User: The target is the addiction module toxin RelE from Bacillales.

Target sequence: MSQDRYKIRFDKKAQREYDKLDGSVKGHVNKGLAKLRIRADTLGKELENKRNMKLHGCKELKFKGSGIRVIYRITGRTEDELEIVMILGVGDRDEDKAFKDASNRLADFLKNLEN

Starting antibody Fv, numbered sequentially along each chain: VH: EVKLHQSGAELVNPGASVKISCKAPGYTYLFDAWEWVKQRPGHGLEWIGEILPKVGLINYNEKFKDKATFTADTSSNTAYMQLSSLTSDDSAVYYCAKGLVKYWGQGTTVTVSS VL: DIELTQSPSSMYASLGERVTITCKASQDIYKNVNWFQQKPGKSPKTLIYHATKLADGVPSRFSGSGSGQDYSLIISSLEFEDMGIYYCLQLGDDPWTFGGGTKLELK

Folding the sequences together gives this model.
């Protein structure tokens, strides 16, 4: 059993944001996402809560050159005991929209966890 | 026990293309990724890249991004690697793998004739 | 690219000997190391994954250790069937890279 291997899943809205990426930008993001399968716990930068944005426990990958950020959280487990990396947002670094969207999506996910 | 079955040996002309298949048992859907590895006599092993069909990711080693193309058919648990514009440097044994290179296929020998 | 320096490149050892093969990475790879055995004409066989975990069906005389940049494969008591070439692989960073191999020959 590998306790330090991760399975990537996308929030529905984050998936659409990812799908809009094109060319070499998507290629660089793909390399970062692939690394998360292996070492999500050590790779990204820890995020802190900001005002009304609850990002505690989330991490970000930042892609220089493009300004793209990937916001994710390690949460839950699959049937095969892999930890889940939930991709909560894929967006431009020039706006706090990515952080706000990720915070809202995390809140929705947490509300549905016990259903 | 996971067993990956690859397509048979290929003898091809320079400039041609070849497509190698790799089939896994149905229960190996737990391992989304398919990895590809090249081995030439005397040159060791090289990671070509990977495809994660369910997530929709393809990640090529930059060295092979213009040589290899990955596809997959999830309904048949089969992954494919196409090698294009073949030269003698492409003569090698090619392996598929799953589970972060934990399980290996039997290998497919590609020979590019002169 | 992460360089993996595997040592020794070849060695002779006697039956029953303890054998140690090392793999040093140019940077931290967070225990993301696999070890493989390859016999002539065969595909690689995974021995150890994630630095220390024994693959299914692999004899307990094989073990792995290490952290950070330094990793080892250990055969506690060499057997005749252990002859072959051993490789390490790092998958801590892209591109994934293999060590150069260690040819293990019996005296």
């Amino acid at each position: 059993m590998s306790q330090d291997r991760y399975k990537i899943r996308f929030d529905k809205k984050a998936q659409r944001e990812y799908d809009k990426l094109d060319g070499s930008v998507k290629g660089h993001v793909n390399k970062g996402l692939a690394k998360l399968r292996i070492r999500a716990d050590t790779l990204g930068k820890e995020l802190e809560n900001k005002r009304n944005m609850k990002l505690h426990g989330c991490k970000e990958l930042k892609f220089k050159g493009s300004g793209i950020r990937v916001i994710y959280r390690i949460t839950g487990r699959t049937e095969d005991e892999l930890e889940i990396v939930m991709i909560l947002g894929v967006g431009d670094r020039d706006e706090d929209k990515a952080f706000k969207d990720a915070s809202n999506r995390l809140a929705d996910f947490l509300k549905n966890l016990e259903n | 026990e996971v067993k990956l079955h690859q397509s048979g040996a290929e003898l091809v002309n320079p400039g041609a293309s070849v497509k190698i298949s790799c089939k896994a048992p149905g229960y190996t859907y737990l391992f989304d990724a398919w990895e590809w590895v090249k081995q030439r006599p005397g040159h060791g092993l090289e990671w070509i890249g990977e495809i994660l069909p369910k997530v929709g990711l393809i990640n090529y080693n930059e060295k092979f991004k213009d040589k290899a193309t990955f596809t997959a058919d999830t309904s048949s648990n089969t992954a494919y690697m196409q090698l294009s514009s073949l030269t003698s440097d492409d003569s090698a044994v090619y392996y598929c793998a799953k589970g972060l290179v934990k399980y290996w296929g039997q290998g497919t020998t590609v020979t590019v004739s002169s | 690219d992460i360089e993996l320096t595997q040592s020794p490149s070849s060695m002779y050892a006697s039956l029953g000997e303890r054998v140690t093969i090392t793999c040093k990475a140019s940077q931290d790879i967070y225990k993301n190391v696999n070890w493989f055995q390859q016999k002539p004409g065969k595909s690689p066989k995974t021995l150890i994954y994630h630095a220390t975990k024994l693959a299914d069906g692999v004899p307990s005389r094989f073990s792995g250790s290490g952290s950070g940049q330094d990793y080892s494969l250990i055969i506690s008591s060499l057997e005749f069937e252990d002859m072959g070439i051993y490789y390490c692989l790092q998958l801590g960073d892209d591109p994934w890279t293999f060590g150069g191999g260690t040819k293990l020959e019996l005296k």

Reply: All structures and binding effects described here are computed predictions, not measurements.

User: What happens with heavy-chain Leu52Phe and Leu57Gly plus light-chain Tyr30Arg?

Reply: In the starting design, our reference, Leu52 rests against target Arg37, Leu57 against target Tyr18, Asn30 and Leu33, and Tyr30 against target Arg39 and Thr42. The mutant is predicted to bind about as tightly, so the reference stays. The pose shifts: Phe52 adds target Ala34, Gly57 loses contact, and Arg30 forms a salt bridge with target Asp41. Hydrogen bonds to target Lys31 and Arg39 disappear, perhaps offsetting those gains.

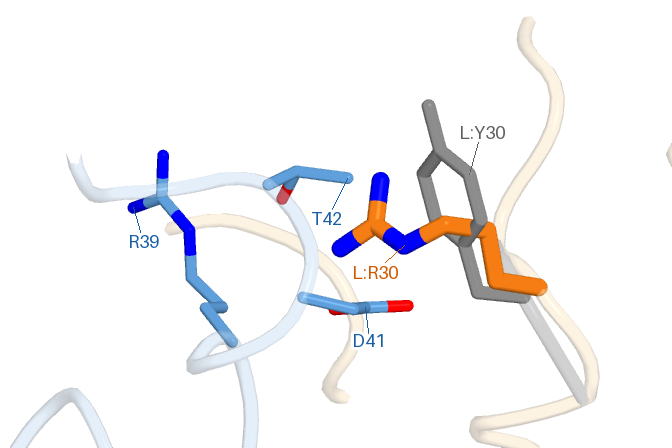
Light-chain Tyr30Arg near target Arg39, Asp41 and Thr42, with the old side chain gray, the new one orange and target residues blue. In every panel, a dashed line is a polar contact in that particular model; the text goes by what most predictions agree on, which may be fewer bonds.

User: What about heavy-chain Glu50Trp and Leu100Glu with light-chain Asn34Tyr?

Reply: Glu50 makes a salt bridge with target Arg37, Leu100 lies against target Arg5 and Ile38, and Asn34 has no stable contact. The combination is predicted to be harmful and is dropped. No reliable pose emerges. Losing the salt bridge or putting a charge beside hydrophobic Ile38 could each be responsible.

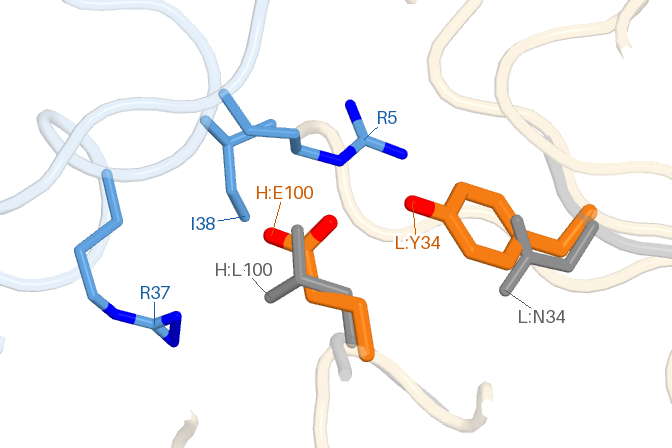
Heavy-chain Leu100Glu and light-chain Asn34Tyr, overlaid on the reference pose near target Arg5, Arg37 and Ile38.

User: And heavy-chain Leu30Lys alone?

Reply: Leu30, in CDR-H1, leans on target Asp80. This mutant is predicted to bind more tightly and becomes the reference. Lys30 keeps that contact, and the backbone of heavy-chain Gly56 gains a hydrogen bond to target Tyr18. Lysine may suit an acidic neighbor better than leucine does, though no salt bridge appears.

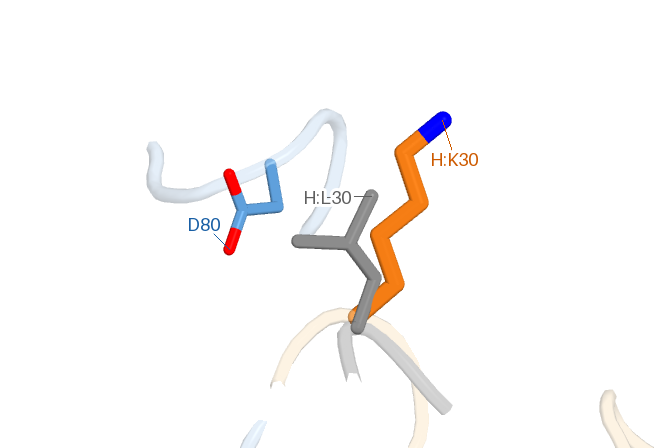
Heavy-chain Leu30Lys beside target Asp80.

User: What does heavy-chain Lys102Leu do?

Reply: Lys102, in CDR-H3, only grazes target Gln3. The edit is predicted to be harmless but brings no gain, and it is not kept. Leu102 sits more fully against Gln3, apparently too small a change to matter by itself.

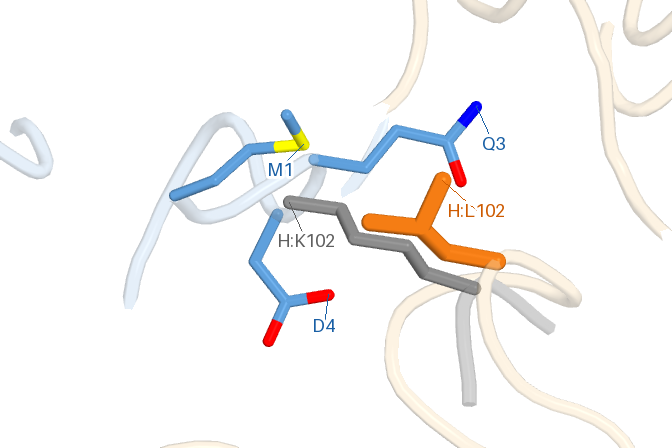
Heavy-chain Lys102Leu near target Met1, Gln3 and Asp4.

User: How do light-chain Asn32Trp and Leu91Asn fare?

Reply: Both original residues meet target Ile38, Asn32 firmly and Leu91 faintly. The pair is predicted to bind much more weakly and is discarded. The complex has no dependable pose. Tryptophan may crowd Ile38, but its effect cannot be separated from that of Asn91.

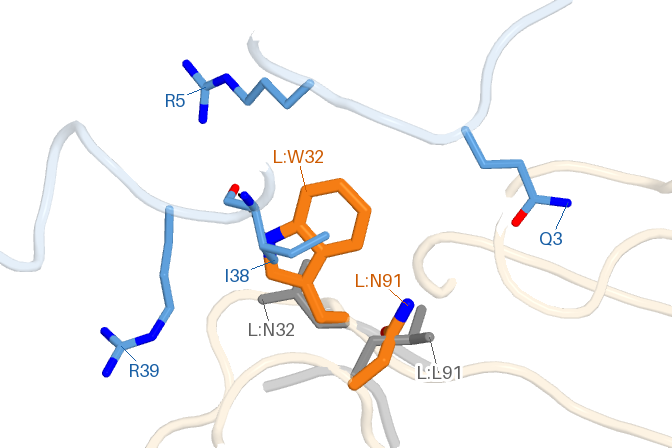
Light-chain Asn32Trp and Leu91Asn near target Gln3, Arg5, Ile38 and Arg39.

User: What if light-chain Asp94Thr is the only edit?

Reply: Asp94, in CDR-L3, lies against target Lys31 and forms a salt bridge with it. The mutant is predicted to bind more weakly, so the reference holds. Neutral Thr94 just brushes target Lys31 and Ala34, and heavy-chain Asn59 and Tyr60 lose their hydrogen bonds to Lys31. In this setting, the aspartate seems to hold the lysine within reach of both chains.

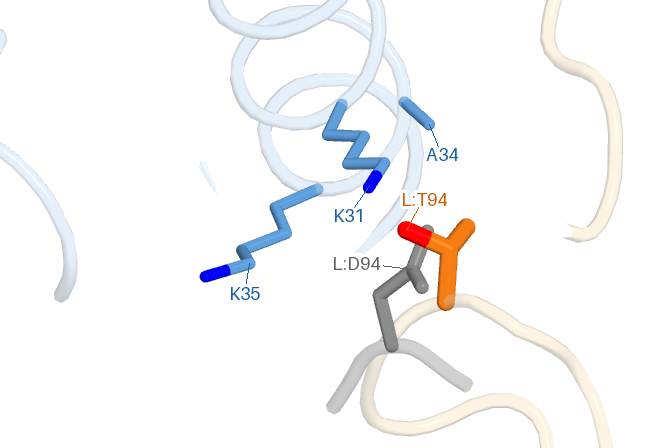
Light-chain Asp94Thr near target Lys31, Ala34 and Lys35.

User: Suppose heavy-chain Lys102Leu is combined with light-chain Asn32Ala and Asp94Thr.

Reply: In the reference, Lys102 grazes target Gln3, Asn32 contacts target Ile38, and Asp94 pairs with target Lys31. Together the edits are predicted to be helpful, and all three carry forward into the new reference.

Each new side chain touches the target only lightly. The Lys31 bonds are again lost, but heavy-chain Asn59 now rests on target Asn30, light-chain Asp93 on target Lys35, and light-chain Trp96 on target Ala34. Smaller Ala32 might let this helix settle differently. It has no single mutant, however, so the gain belongs to the combination.

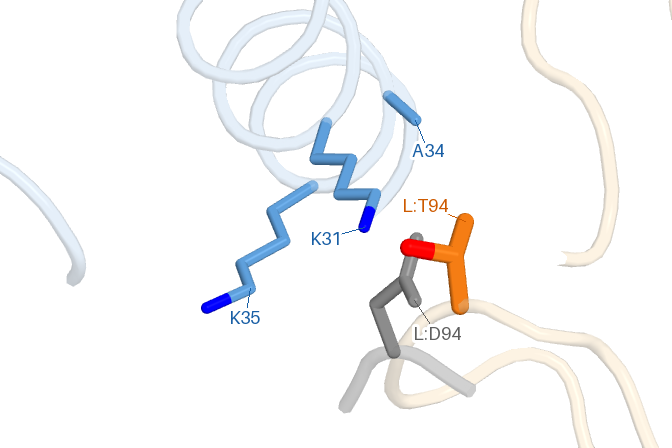
Light-chain Asp94Thr with target Lys31, Ala34 and Lys35.

User: What comes of heavy-chain Lys30Asp and Leu102Ile?

Reply: Lys30 touches target Asp80, while Leu102 skims target Met1, Ser2 and Gln3. Predicted binding is essentially unchanged, and neither edit is kept. Asp30 has no lasting contact, and Ile102 settles against Gln3. Heavy-chain Asp32 gains a hydrogen bond to target Ser2 but approaches the like-charged target Asp4. Gains and losses may cancel, and a positive charge at heavy-chain position 30 seems dispensable here.

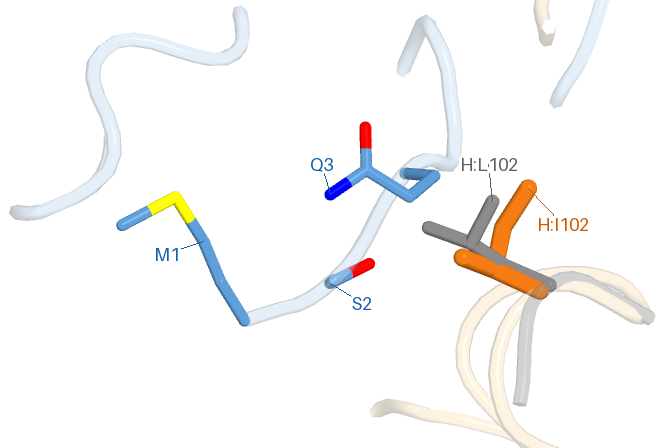
Heavy-chain Leu102Ile beside target Met1, Ser2 and Gln3.

User: How about heavy-chain Glu50Tyr and Leu57Ala with light-chain Tyr30Arg?

Reply: Glu50 pairs with target Arg37, Leu57 covers target Asn30 and Leu33, and Tyr30 lies along target Arg39. This set is predicted to be very harmful and is rejected. No trustworthy pose is found. An earlier mutant tolerated Arg30 and a shortened position 57, so suspicion falls on losing the Glu50 salt bridge, though that edit is not isolated.

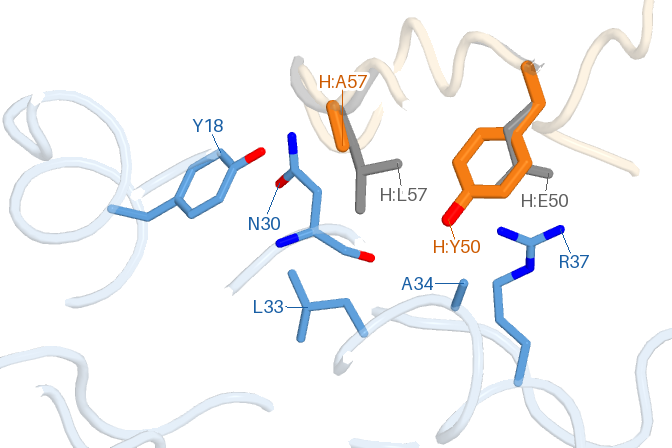
Heavy-chain Leu57Ala and Glu50Tyr, overlaid on the reference pose near target Tyr18, Asn30, Leu33, Ala34 and Arg37.

User: What is the effect of heavy-chain Asn59Phe?

Reply: Asn59, in CDR-H2, nestles against target Asn30 and hydrogen-bonds to the backbone of target Asn30 and Lys31. With this edit the antibody is predicted to bind far more weakly, so Asn59 stays. Phe59 contacts target Asn30 and Ala34, but its ring cannot make those bonds. Heavy-chain backbone bonds to target Lys7 and Gln15 also vanish. The site probably needs a compact, polar side chain.

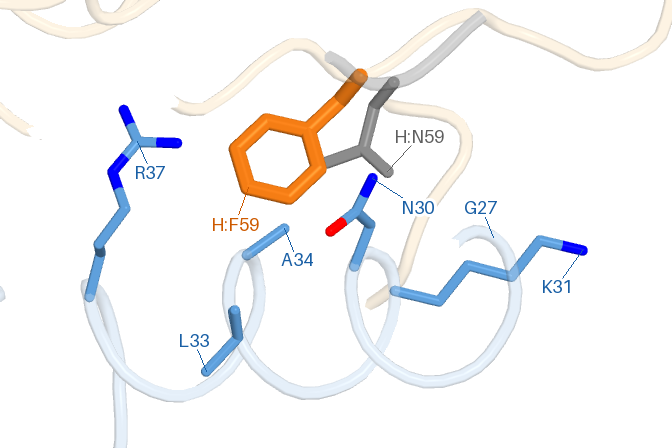
Heavy-chain Asn59Phe near target Asn30, Lys31, Leu33 and Ala34.

User: And heavy-chain Val55Lys with light-chain Val33Trp?

Reply: Val55 sits against target Phe10, with a backbone hydrogen bond to target Gln15, and Val33 scarcely reaches target Gln3. The mutant is predicted to bind much more weakly and is set aside. Its pose is too uncertain to read. Lysine may suit the hydrophobic patch poorly, or tryptophan may distort CDR-L1.

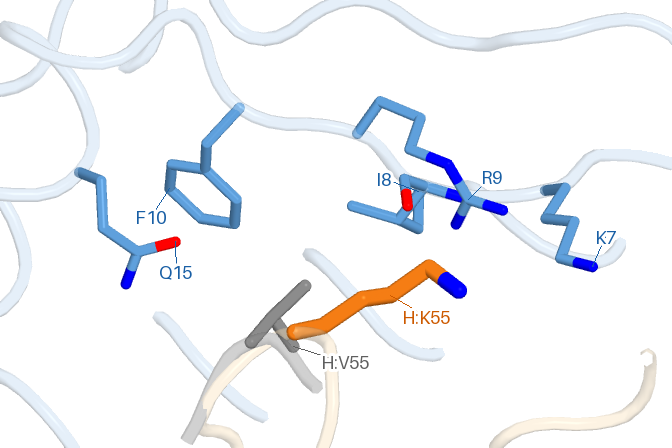
Heavy-chain Val55Lys, overlaid on the reference pose near target Lys7, Ile8, Arg9, Phe10 and Gln15.

User: What does light-chain Ala32Phe change?

Reply: Ala32 makes slight contact with target Ile38. The edit is predicted to be harmful, so alanine remains. Phe32 reaches target Arg5, Ile38 and Arg39, while heavy-chain Tyr29 loses a backbone hydrogen bond to target Lys7. As with tryptophan here, bulk may disturb the overall fit despite the added contacts.

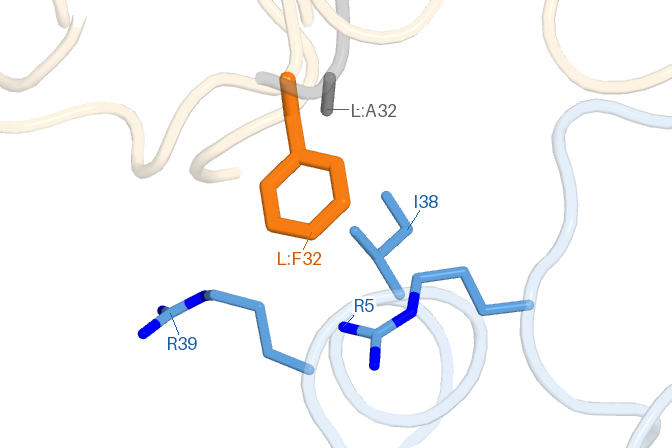
Light-chain Ala32Phe among target Arg5, Ile38 and Arg39.

User: What about heavy-chain Ile58Met?

Reply: Ile58 hydrogen-bonds to target Asn30 through its backbone. The swap is predicted to be neutral, leaving the reference as it is. Met58 makes the same bond, which probably explains why the side chain matters little.

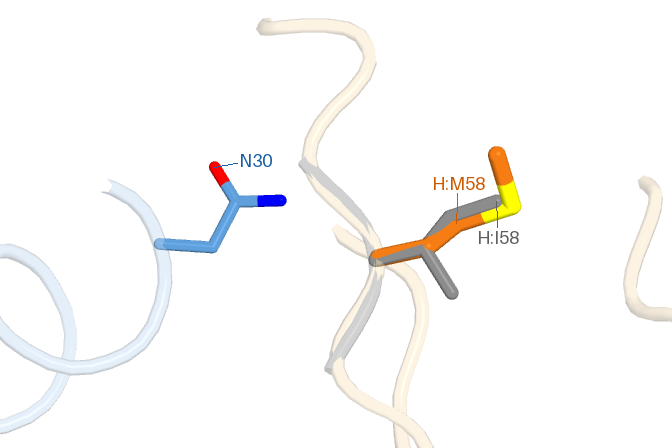
Heavy-chain Ile58Met beside target Asn30.

User: How does heavy-chain Asn59Tyr do?

Reply: The asparagine bonds to the backbone of target Asn30 and Lys31. Tyrosine is predicted to be very harmful and is not adopted. No credible pose results. Taken with phenylalanine, this suggests that a ring fits poorly against the helix, even one bearing a hydroxyl.

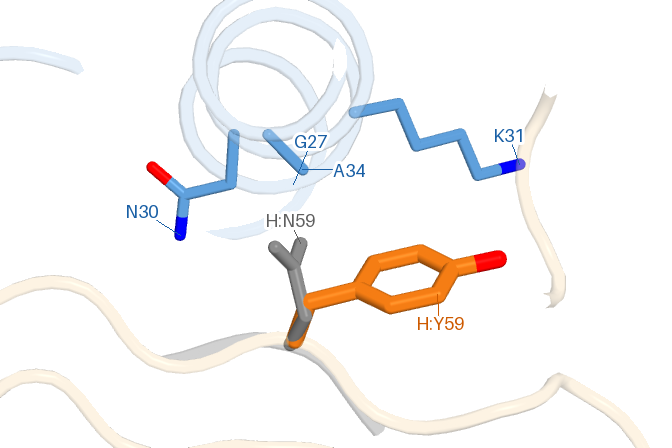
Heavy-chain Asn59Tyr near target Gly27, Asn30, Lys31 and Ala34.

User: What happens with heavy-chain Leu52Gly plus light-chain Tyr49Gln and Gly92Ala?

Reply: Leu52 contacts target Arg37, framework residue Tyr49 contacts target Gln3, and Gly92 brushes target Lys35 and Arg39. This mutant is predicted to bind far more weakly, and the reference stands. There is no reliable pose to inspect. Glycine may strip packing from Arg37 that leucine and phenylalanine both supply, but either light-chain edit could contribute.

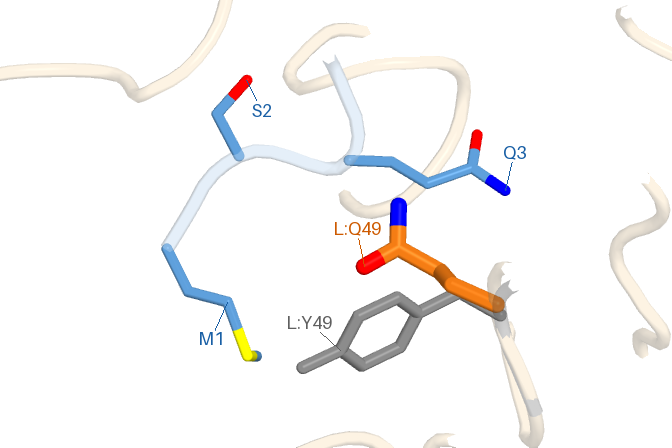
Light-chain Tyr49Gln, overlaid on the reference pose near target Met1, Ser2 and Gln3.

User: And heavy-chain Tyr103Thr with light-chain Leu91Ser?

Reply: Tyr103 rests on target Met1, and Leu91 lightly touches target Gln3 and Ile38. The pair is predicted to bind more tightly, making this the reference. Thr103 has no stable contact, and Ser91 keeps the same light ones. Light-chain Ala32 closes on Ile38, and light-chain His50 gains a backbone hydrogen bond with Gln3, although some contacts elsewhere are lost. The smaller side chains may let neighboring loops seat better.

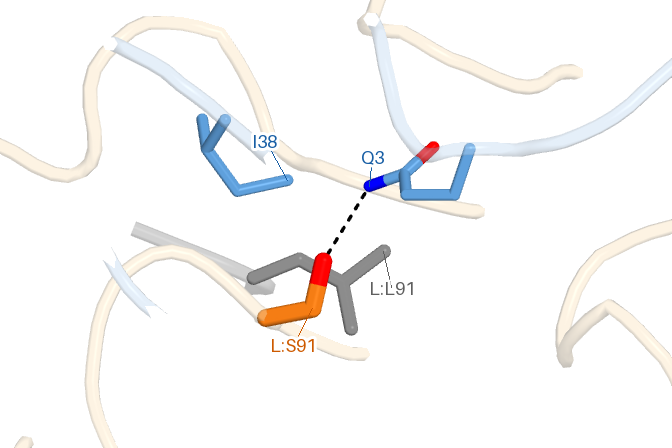
Light-chain Leu91Ser near target Gln3 and Ile38.

User: What about heavy-chain Leu102Val with light-chain Thr94Asp?

Reply: Leu102 now lies against target Met1 and Ser2, while Thr94 skims target Lys31 and Ala34. The edits are predicted to be strongly harmful and are dropped. Asp94 restores the salt bridge to Lys31, and the heavy-chain hydrogen bonds to it return. However, Val102 only grazes target Gln3, and the light-chain Ala32 and His50 contacts disappear. Those losses may outweigh the regained bonds, though neither edit can be singled out.

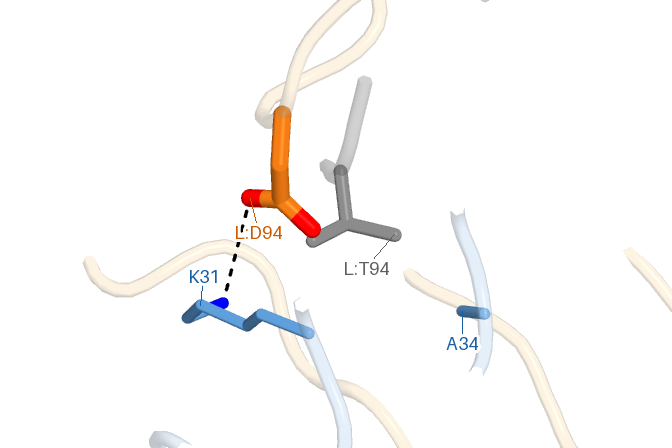
Light-chain Thr94Asp beside target Lys31 and Ala34.

User: What does heavy-chain Thr103Tyr do by itself?

Reply: Thr103 makes no steady contact with the target. The reversion is predicted to bind more weakly, so threonine stays. Tyr103 makes no steady contact either, and the contacts do not explain the loss. The result does suggest that Thr103 contributed to the gain it shared with light-chain Ser91.

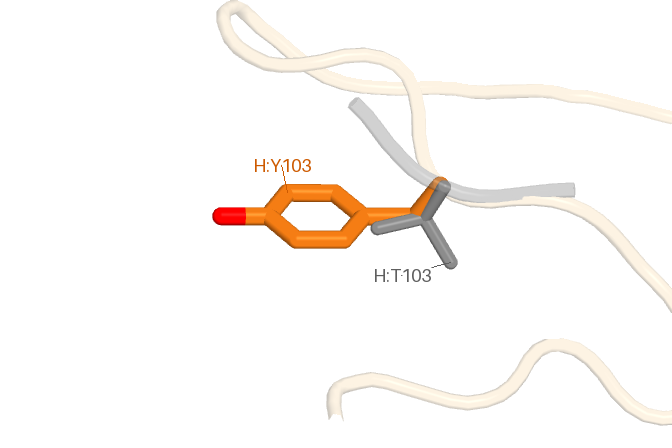
Heavy-chain Thr103Tyr, with no target residue close enough to be drawn.

User: Which design is best overall, and what does this target want from a binder?

Reply: The best carries heavy-chain Leu30Lys, Lys102Leu and Tyr103Thr with light-chain Asn32Ala, Leu91Ser and Asp94Thr. It is predicted to bind much more tightly than the start, with moderate confidence in the modelled interface.

Final sequence: VH: EVKLHQSGAELVNPGASVKISCKAPGYTYKFDAWEWVKQRPGHGLEWIGEILPKVGLINYNEKFKDKATFTADTSSNTAYMQLSSLTSDDSAVYYCAKGLVLTWGQGTTVTVSS VL: DIELTQSPSSMYASLGERVTITCKASQDIYKAVNWFQQKPGKSPKTLIYHATKLADGVPSRFSGSGSGQDYSLIISSLEFEDMGIYYCLQSGDTPWTFGGGTKLELK

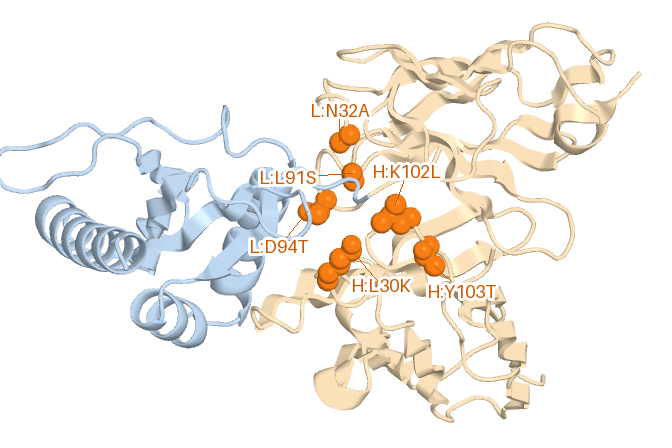
The whole final complex, with the target pale blue, the binder pale orange and side chains that differ from the start as orange spheres.

The predictions favor keeping CDR-H2 against the target helix spanning Asn30 to Ile38. On the heavy chain, that means acidic Glu50 and hydrophobic Leu52 at target Arg37, a backbone bond from position 58, and compact, polar Asn59 at target Asn30. Hydrophobic heavy-chain Val55 covers target Ile8 and Phe10, and Leu57 meets target Leu33. Of these side chains, only Asn59 has support from single edits.

Around that core, they favor heavy-chain Lys30 by target Asp80, heavy-chain Leu102 on target Met1 and Ser2, and threonine over tyrosine at heavy-chain position 103. On the light chain, small Ala32 and Ser91 suit the surroundings of target Ile38, while Tyr30 meets target Arg39 and His50 bonds with target Gln3.

The predictions disfavor aromatic rings at heavy-chain position 59 and light-chain position 32, and probably at heavy-chain position 50. They also discourage choosing an edit just for an added salt bridge: the value of pairing light-chain Asp94 with target Lys31 appears to depend on how the rest of the interface fits.